The target was a DUF4352 domain-containing protein from Pseudomonas.

Target sequence: MKNEFFLSSKQQKDVSGTANVLIDSLAPFNGVVETFVTNGEEVYVIARQQFDATRSGSLMFNFKTDITNGKHDYETGSGLYIFYNLIEKTDDWEKLTPYPAVYGSGTVTVSFDYAKGTLAVEFDLEVQNNSTEPKLKAIGAFRDVSGLEHVKK

Starting binder sequence: GKKIRTIDLNPKPVPEDASEEELEAALDAQNERVAEAIRRGASAEELTREVAIAIAIIVQLDGPQALIEFLVHRLHMATRSEGDADYLIRRN

Backbone model:
């Protein structure tokens, strides 16, 4: 069921890859892929970067296993989701400030090999924290991603 | 305006002396509860509570560095029709 919640409790050991994004007015993100998983219907890839003792970023891309390789418009109903988080941690609290990609704002180019468990992604679109703030240009990539792990659905 | 959804990880949903197998079973059961709540269109408040329980179990299994962004993303996508939100994880 494509709307079922897909949960993972463990960090992968055999995943590799990098990701970067330049978002207007935010610090550059250069992260390491730590999650690359599928339940047979959809795929998640997540990269992280620790900026300092209390601040980090995460970049996530979610897509369907049957995606066609090549360039896609980032549109409602495409099954594509790009999600950037700024994370601030204190002793008692952790705040996540999401910057979801804006549908209709750009493109995503995907090279996914399900059988080999490899992925490369490039995107050029806009992200926005909330509707009252400006949309921000976001240009980024996931590079040399491998180690796709199958988890139960 | 923007909402703040507080994801409160307390109280711990599984006894502290539970085995890894007991925690994994609890997580499986909680995953099913979250999936059912999504299917029936539960409110953002109910979904936040159910996701908080799932995150708390994952933290009990994997420690404070557990991969919670995946769960927060799922909550965000399931509730985005109710407006913009940031997320505050209360661990203590």
């Amino acid at each position: 069921m494509k709307n079922e919640f897909f949960l993972s409790s463990k960090q992968q050991k055999d995943v590799s890859g990098t990701a970067n994004v330049l978002i207007d007015s935010l610090a550059p993100f250069n992260g390491v892929v730590e999650t690359f998983v599928t339940n047979g219907e959809e795929v998640y890839v997540i990269a992280r970067q620790q900026f300092d003792a209390t601040r980090s970023g995460s970049l996530m891309f979610n897509f369907k296993t049957d995606i066609t390789n090549g360039k896609h418009d980032y549109e409602t109903g495409s099954g594509l989701y790009i999600f950037y988080n700024l994370i601030e941690k204190t002793d008692d609290w952790e705040k996540l400030t999401p910057y979801p990609a804006v549908y209709g704002s750009g493109t995503v180019t995907v090279s996914f090999d399900y059988a080999k468990g490899t992925l490369a992604v490039e995107f050029d679109l806009e992200v926005q924290n909330n509707s009252t703030e400006p949309k921000l240009k976001a240009i980024g990539a996931f590079r040399d991603v491998s180690g796709l792990e199958h988890v139960k659905k | 305006g923007k909402k703040i959804r507080t994801i409160d990880l307390n109280p711990k949903p599984v006894p502290e002396d539970a085995s890894e197998e007991e925690l994994e079973a609890a997580l499986d059961a909680q995953n099913e509860r979250v999936a059912e709540a999504i299917r029936r269109g539960a409110s953002a408040e109910e979904l936040t509570r159910e996701v908080a329980i799932a995150i708390a179990i994952i933290v009990q299994l994997d420690g404070p560095q557990a991969l919670i962004e995946f769960l927060v993303h799922r909550l965000h996508m399931a509730t985005r029709s109710e407006g913009d939100a940031d997320y505050l994880i209360r661990r203590n």

No binding measurements were used here; every structure and outcome is a computed prediction.

The first trial, L88V, was predicted to be neutral, so the starting sequence remained the working design. In the binder's second strand, Leu88 lay against the target's Trp93 and Lys95, while the shorter valine reached only Lys95. The contact with the tryptophan apparently mattered little.

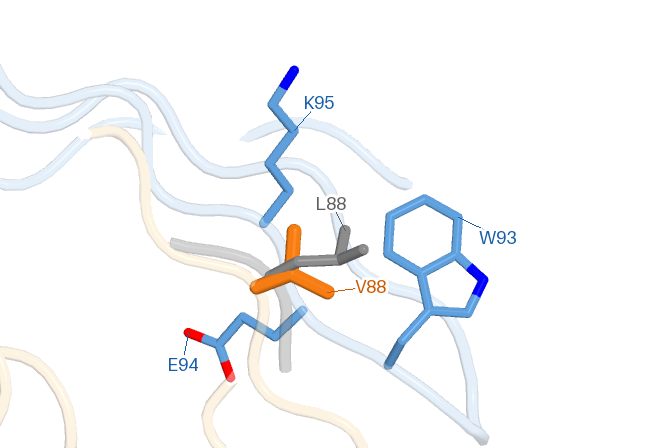
L88V beside target Trp93, Glu94 and Lys95, with the old side chain gray, the new one orange and target residues blue. Each close-up shows one of several predicted models, with close polar atoms joined by dashes; the text goes by what most predictions agree on, which may be fewer bonds.

I38T, in the first helix, came out level in the prediction and was not kept. Neither isoleucine nor threonine made lasting contact with the target, which probably explains why a smaller, more polar residue was tolerated.

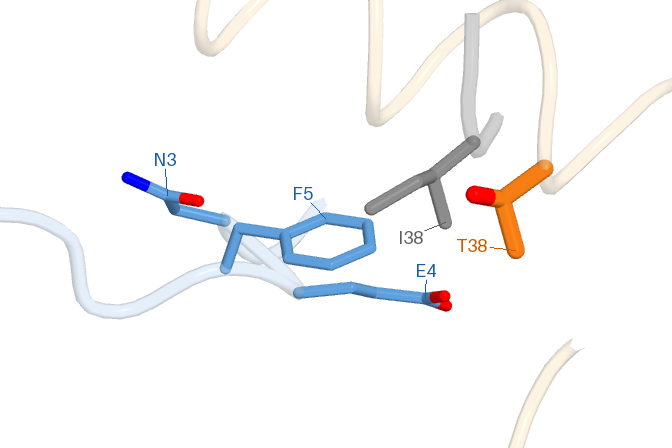
I38T, shown with target Asn3, Glu4 and Phe5.

R74P was computed to be unfavorable and was dropped. From the third helix, Arg74 had formed a salt bridge with the target's Glu42 and a hydrogen bond with its Tyr44. Proline gave up both and only rested against target Phe6. It also lacks the backbone NH that helical hydrogen bonding requires, so the cost may have come from a disturbed helix as well as from the lost polar contacts.

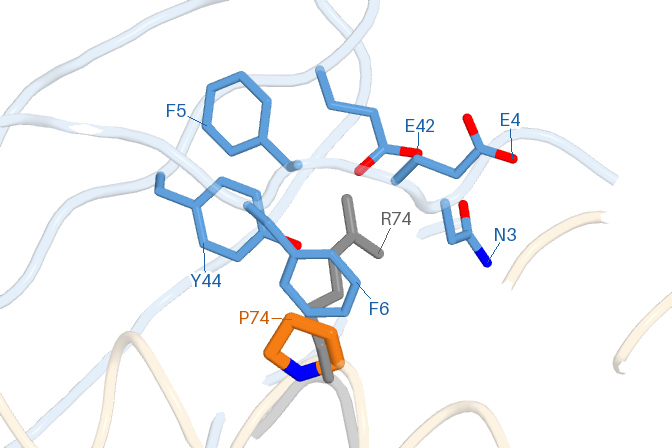
R74P, with target Phe5, Phe6, Glu42 and Tyr44.

H73F came out ahead in the prediction and entered the working design. His73, in the third helix, had sat against the target's Met60, Tyr81 and Phe83. Phenylalanine kept these neighbors and also reached target Tyr44. A patch of methionine and aromatic rings plausibly suits a larger, nonpolar ring better than histidine, whose nitrogens are costly to bury without hydrogen-bond partners.

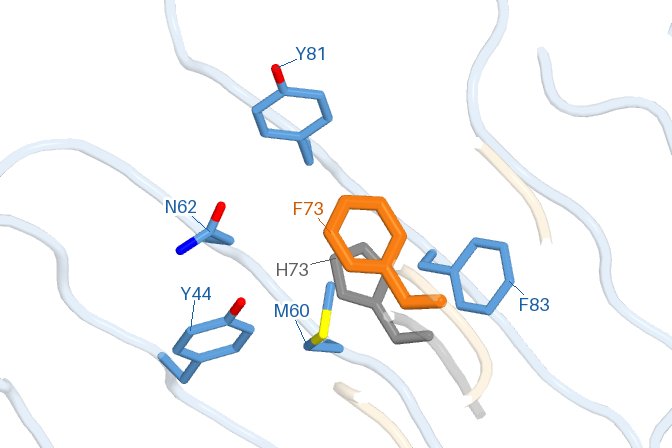
H73F among target Tyr44, Met60, Asn62, Tyr81 and Phe83.

E69D, one helical turn away, was predicted to be beneficial and was carried forward. Glu69 had paired with the target's Arg48 and touched its Ser58. Aspartate preserved both contacts and added a hydrogen bond to that serine, suggesting that the shorter side chain placed its carboxylate more suitably. Elsewhere, binder Ile68 met target Glu94 and binder Arg74 bonded to the backbone of target Phe5, while binder Asp84 and Asp86 lost some contact. The gain may therefore not have been purely local.

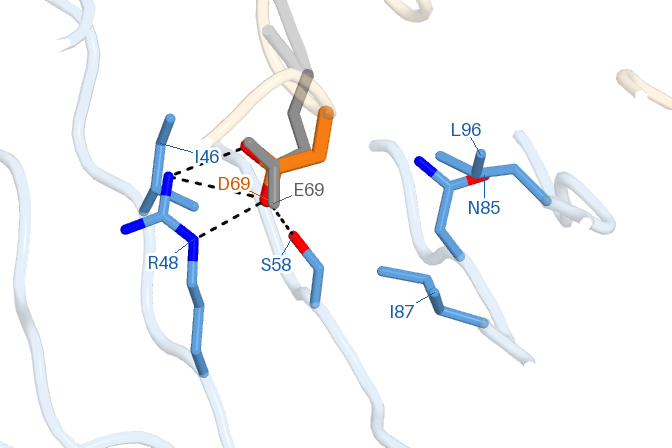
E69D, with target Ile46, Arg48, Ser58 and Asn85.

The prediction for I68R was neutral, and isoleucine stayed. Where Ile68 had simply leaned from the third helix onto the target's Glu94, arginine formed a salt bridge with it. However, the new positive charge also lay near target Lys89, and attraction and repulsion may have roughly canceled.

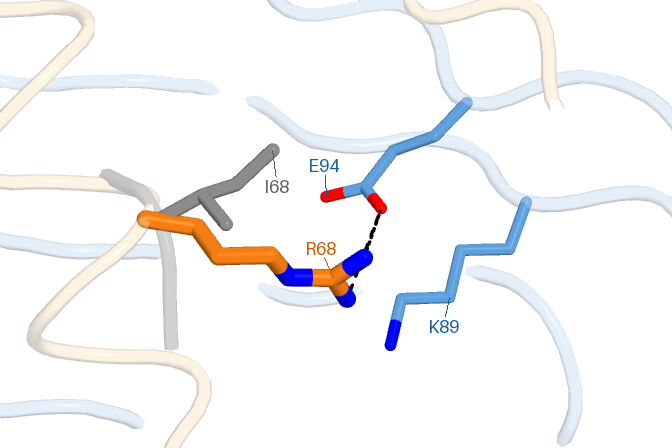
I68R, alongside target Lys89 and Glu94.

I89W was expected to hurt and was set aside. Ile89, in the second strand, shared a backbone hydrogen bond with the target's Glu94 and also lay against that residue. Tryptophan retained both interactions and reached target Leu96, so the local contacts did not explain the result. Isoleucine branches at its beta carbon, which favors strand geometry, and the bulky indole may have fitted less comfortably. Contacts also shifted around the start of the binder's third helix.

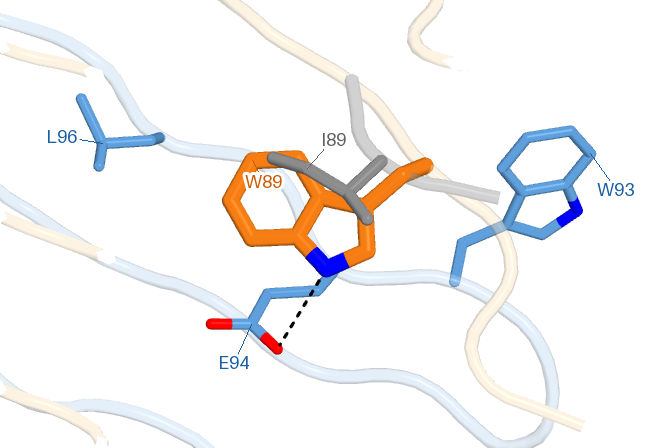
I89W, shown with target Trp93, Glu94 and Leu96.

A66E was computed to be favorable and joined the working design. Ala66, early in the third helix, had made no consistent contact, whereas glutamate extended to the target's Ile46. The neighboring binder Gln65 gained contact with target Arg48 and a hydrogen bond to target Lys89, as binder Asp62, Pro64 and Leu67 lost contacts. The benefit plausibly came from the added packing or this rearrangement, and it appeared even though the new carboxylate lay near the target's negatively charged Glu34.

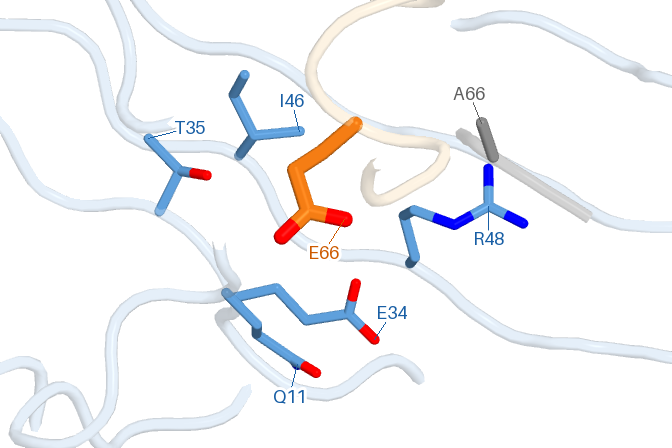
A66E, with the old binder laid onto the new pose near target Glu34, Thr35, Ile46 and Arg48.

R91M, in the binder's C-terminal loop, was expected neither to help nor to hurt and was not adopted. Arg91 had formed a salt bridge with the target's Glu94 while sitting close to its Lys89. Methionine removed both the attraction and the repulsion but kept the packing and backbone hydrogen bond with target Asp92. As at binder position 68, a positive charge seemed to offer little beside this oppositely charged pair.

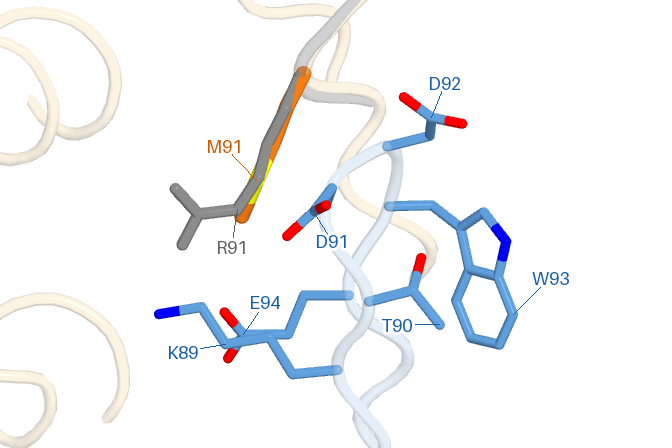
R91M, with target Lys89, Asp92, Trp93 and Glu94.

With F70I, the binder came out ahead in the prediction, and the change was retained. Phe70, in the third helix, had touched the target's Phe5, Leu7 and Tyr44. Isoleucine exchanged target Leu7 for target Ile46, and binder Asn31 took up contact with that leucine. Binder Glu66 also settled against target Thr35 and Arg48, while binder Asp69 lost its salt bridge to the arginine. The compact, branched side chain may have seated the helix well enough to outweigh that loss.

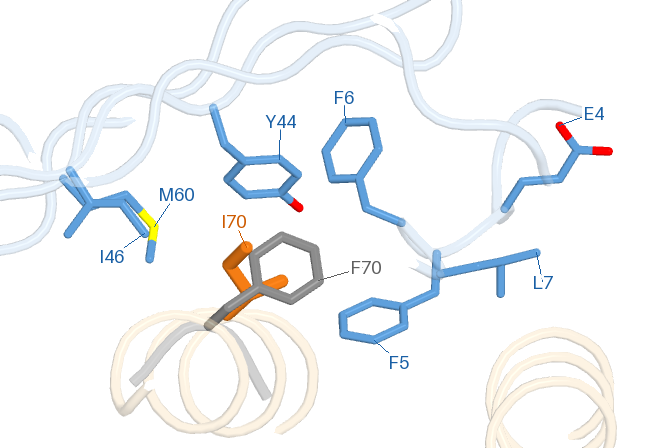
F70I among target Phe5, Leu7, Tyr44 and Ile46.

H76Y was computed to make no appreciable difference, so histidine remained. His76, farther along the third helix, rested on the target's Phe83, and tyrosine reached both that ring and target Pro100. Unlike at binder position 73, a larger ring with broader contact brought no predicted advantage.

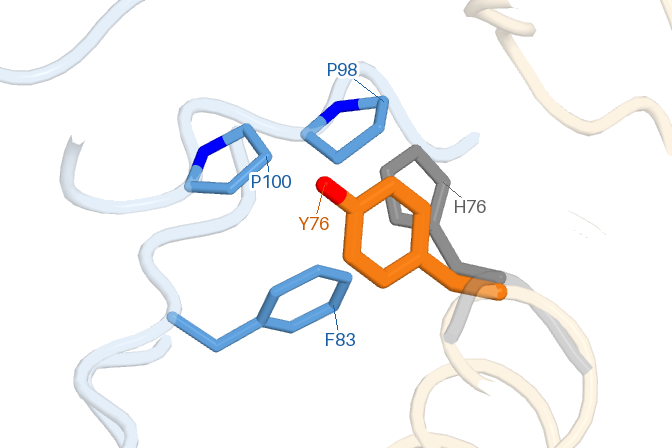
H76Y, beside target Phe83, Pro98 and Pro100.

D84L was predicted to be neutral and was left out. In the loop before the second strand, Asp84 had touched the target's Asn130 and hydrogen-bonded to the backbone of its Ser131. Leucine lost that bond and lay against target Asn129 and Asn130. Either the bond contributed little or the new packing compensated for it.

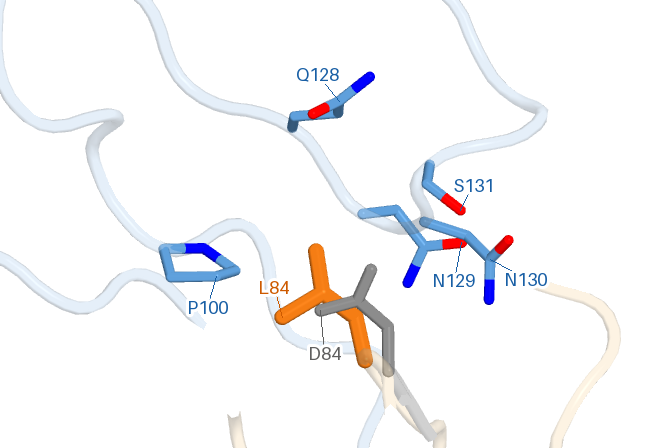
D84L, with target Asn129, Asn130 and Ser131.

L71F came out even with the working design in the prediction, and leucine was kept. Leu71, in the third helix, had touched the target's Phe5, but phenylalanine found no lasting partner on the target. The absence of a penalty suggested that this contact was peripheral.

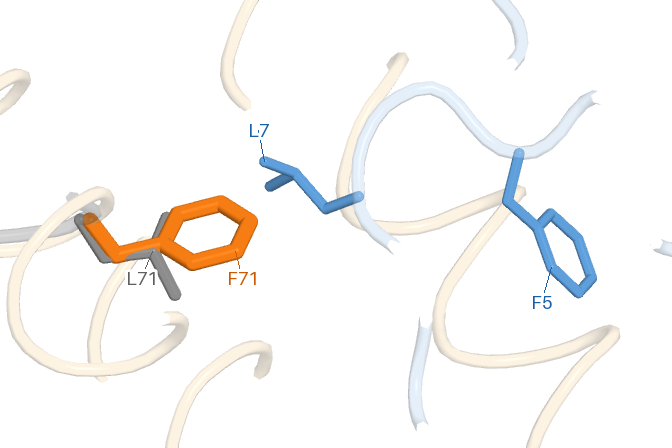
L71F, shown with target Phe5 and Leu7.

E66S was computed to be neutral, leaving glutamate in place. By then Glu66 lay against the target's Thr35, Ile46 and Arg48, still near its Glu34. Serine kept the isoleucine contact, hydrogen-bonded to the threonine and removed the charge repulsion, but no longer reached the arginine. The earlier gain over alanine therefore probably did not require a negative charge. Contact with target Ile46, shared by glutamate and serine, was a likelier contributor.

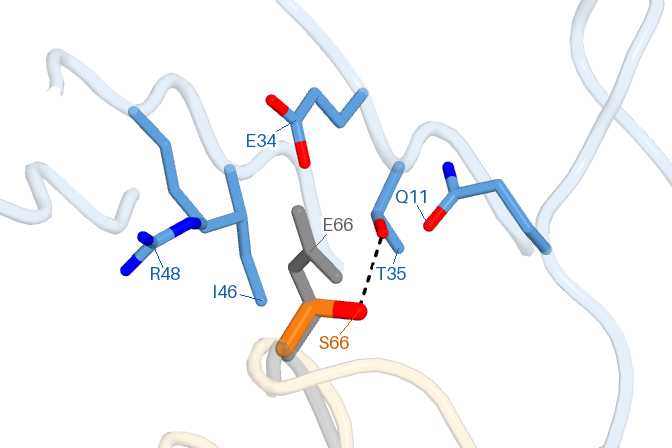
E66S, with target Glu34, Thr35, Ile46 and Arg48.

I89M was predicted to be deleterious and was discarded. Isoleucine and methionine both lay against the target's Glu94 and Leu96 and made the same backbone hydrogen bond, so these contacts did not distinguish them. Among the shifts elsewhere, binder Gln65 lost its hydrogen bond to target Lys89. Since neither methionine nor tryptophan is beta-branched, both results were consistent with a preference for isoleucine's shape in this strand.

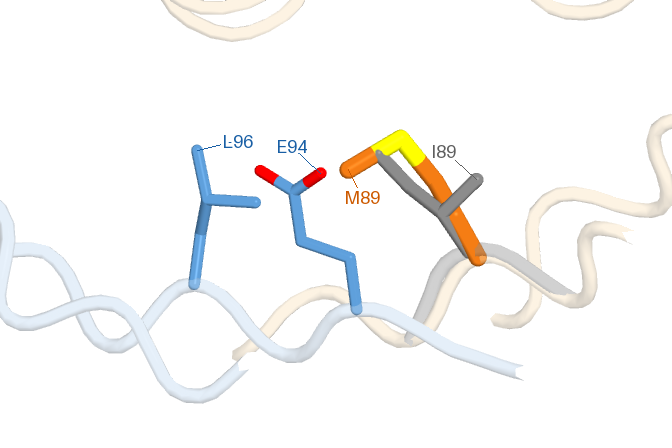
I89M, alongside target Glu94 and Leu96.

I38Q was expected to have little effect and was not carried forward. Like isoleucine and threonine, glutamine made no persistent target contact from this first-helix position. Binder Arg74 regained a hydrogen bond to target Tyr44, without predicted benefit.

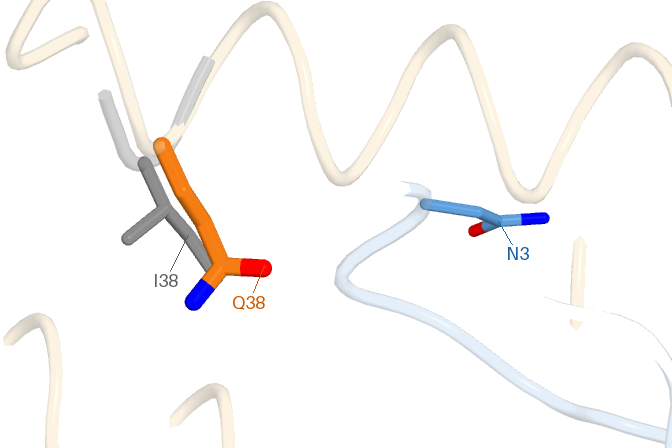
I38Q, shown with target Asn3.

The best design overall combined A66E, E69D, F70I and H73F, all in the third helix. It came out far ahead of the starting binder in the prediction, and its interface was modeled with confidence.

Final binder sequence: GKKIRTIDLNPKPVPEDASEEELEAALDAQNERVAEAIRRGASAEELTREVAIAIAIIVQLDGPQELIDILVFRLHMATRSEGDADYLIRRN

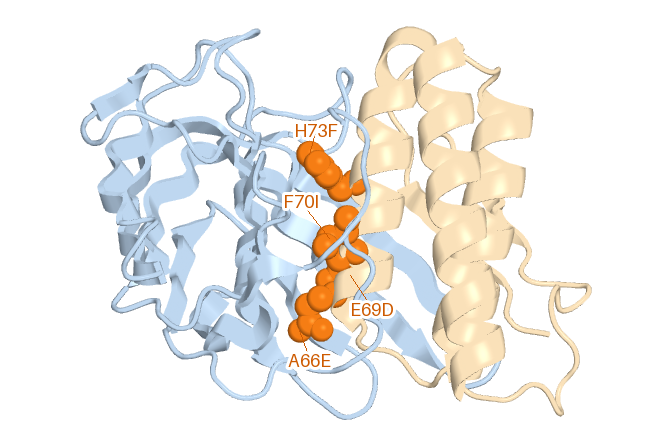
The final complex, with the target pale blue, the binder pale orange and side chains that differ from the start as orange spheres.

Against this target, the predictions favored a closely fitted helix together with a strand paired to the target's backbone. On the helix, they preferred phenylalanine at binder position 73, against target Tyr44, Met60, Tyr81 and Phe83, and a compact isoleucine at 70, against target Phe5, Tyr44 and Ile46. Binder position 69 did better with the shorter acid, hydrogen-bonded to target Ser58. Position 66 favored a side chain that reached target Ile46, with glutamate and serine serving about equally. Along the strand and the following loop, binder Tyr87, Ile89 and Arg91 made backbone hydrogen bonds to target Leu96, Glu94 and Asp92, respectively, and beta-branched isoleucine was the best residue tried at 89.

The predictions argued against proline in place of binder Arg74 and against tryptophan or methionine at 89. They gave no clear reward for positive charge near target Lys89 and Glu94, and were indifferent to the changes tried at binder positions 38, 71, 76, 84 and 88. Overall, they appeared to favor side chains shaped to fit the center of the interface over added bulk or salt bridges at its edges.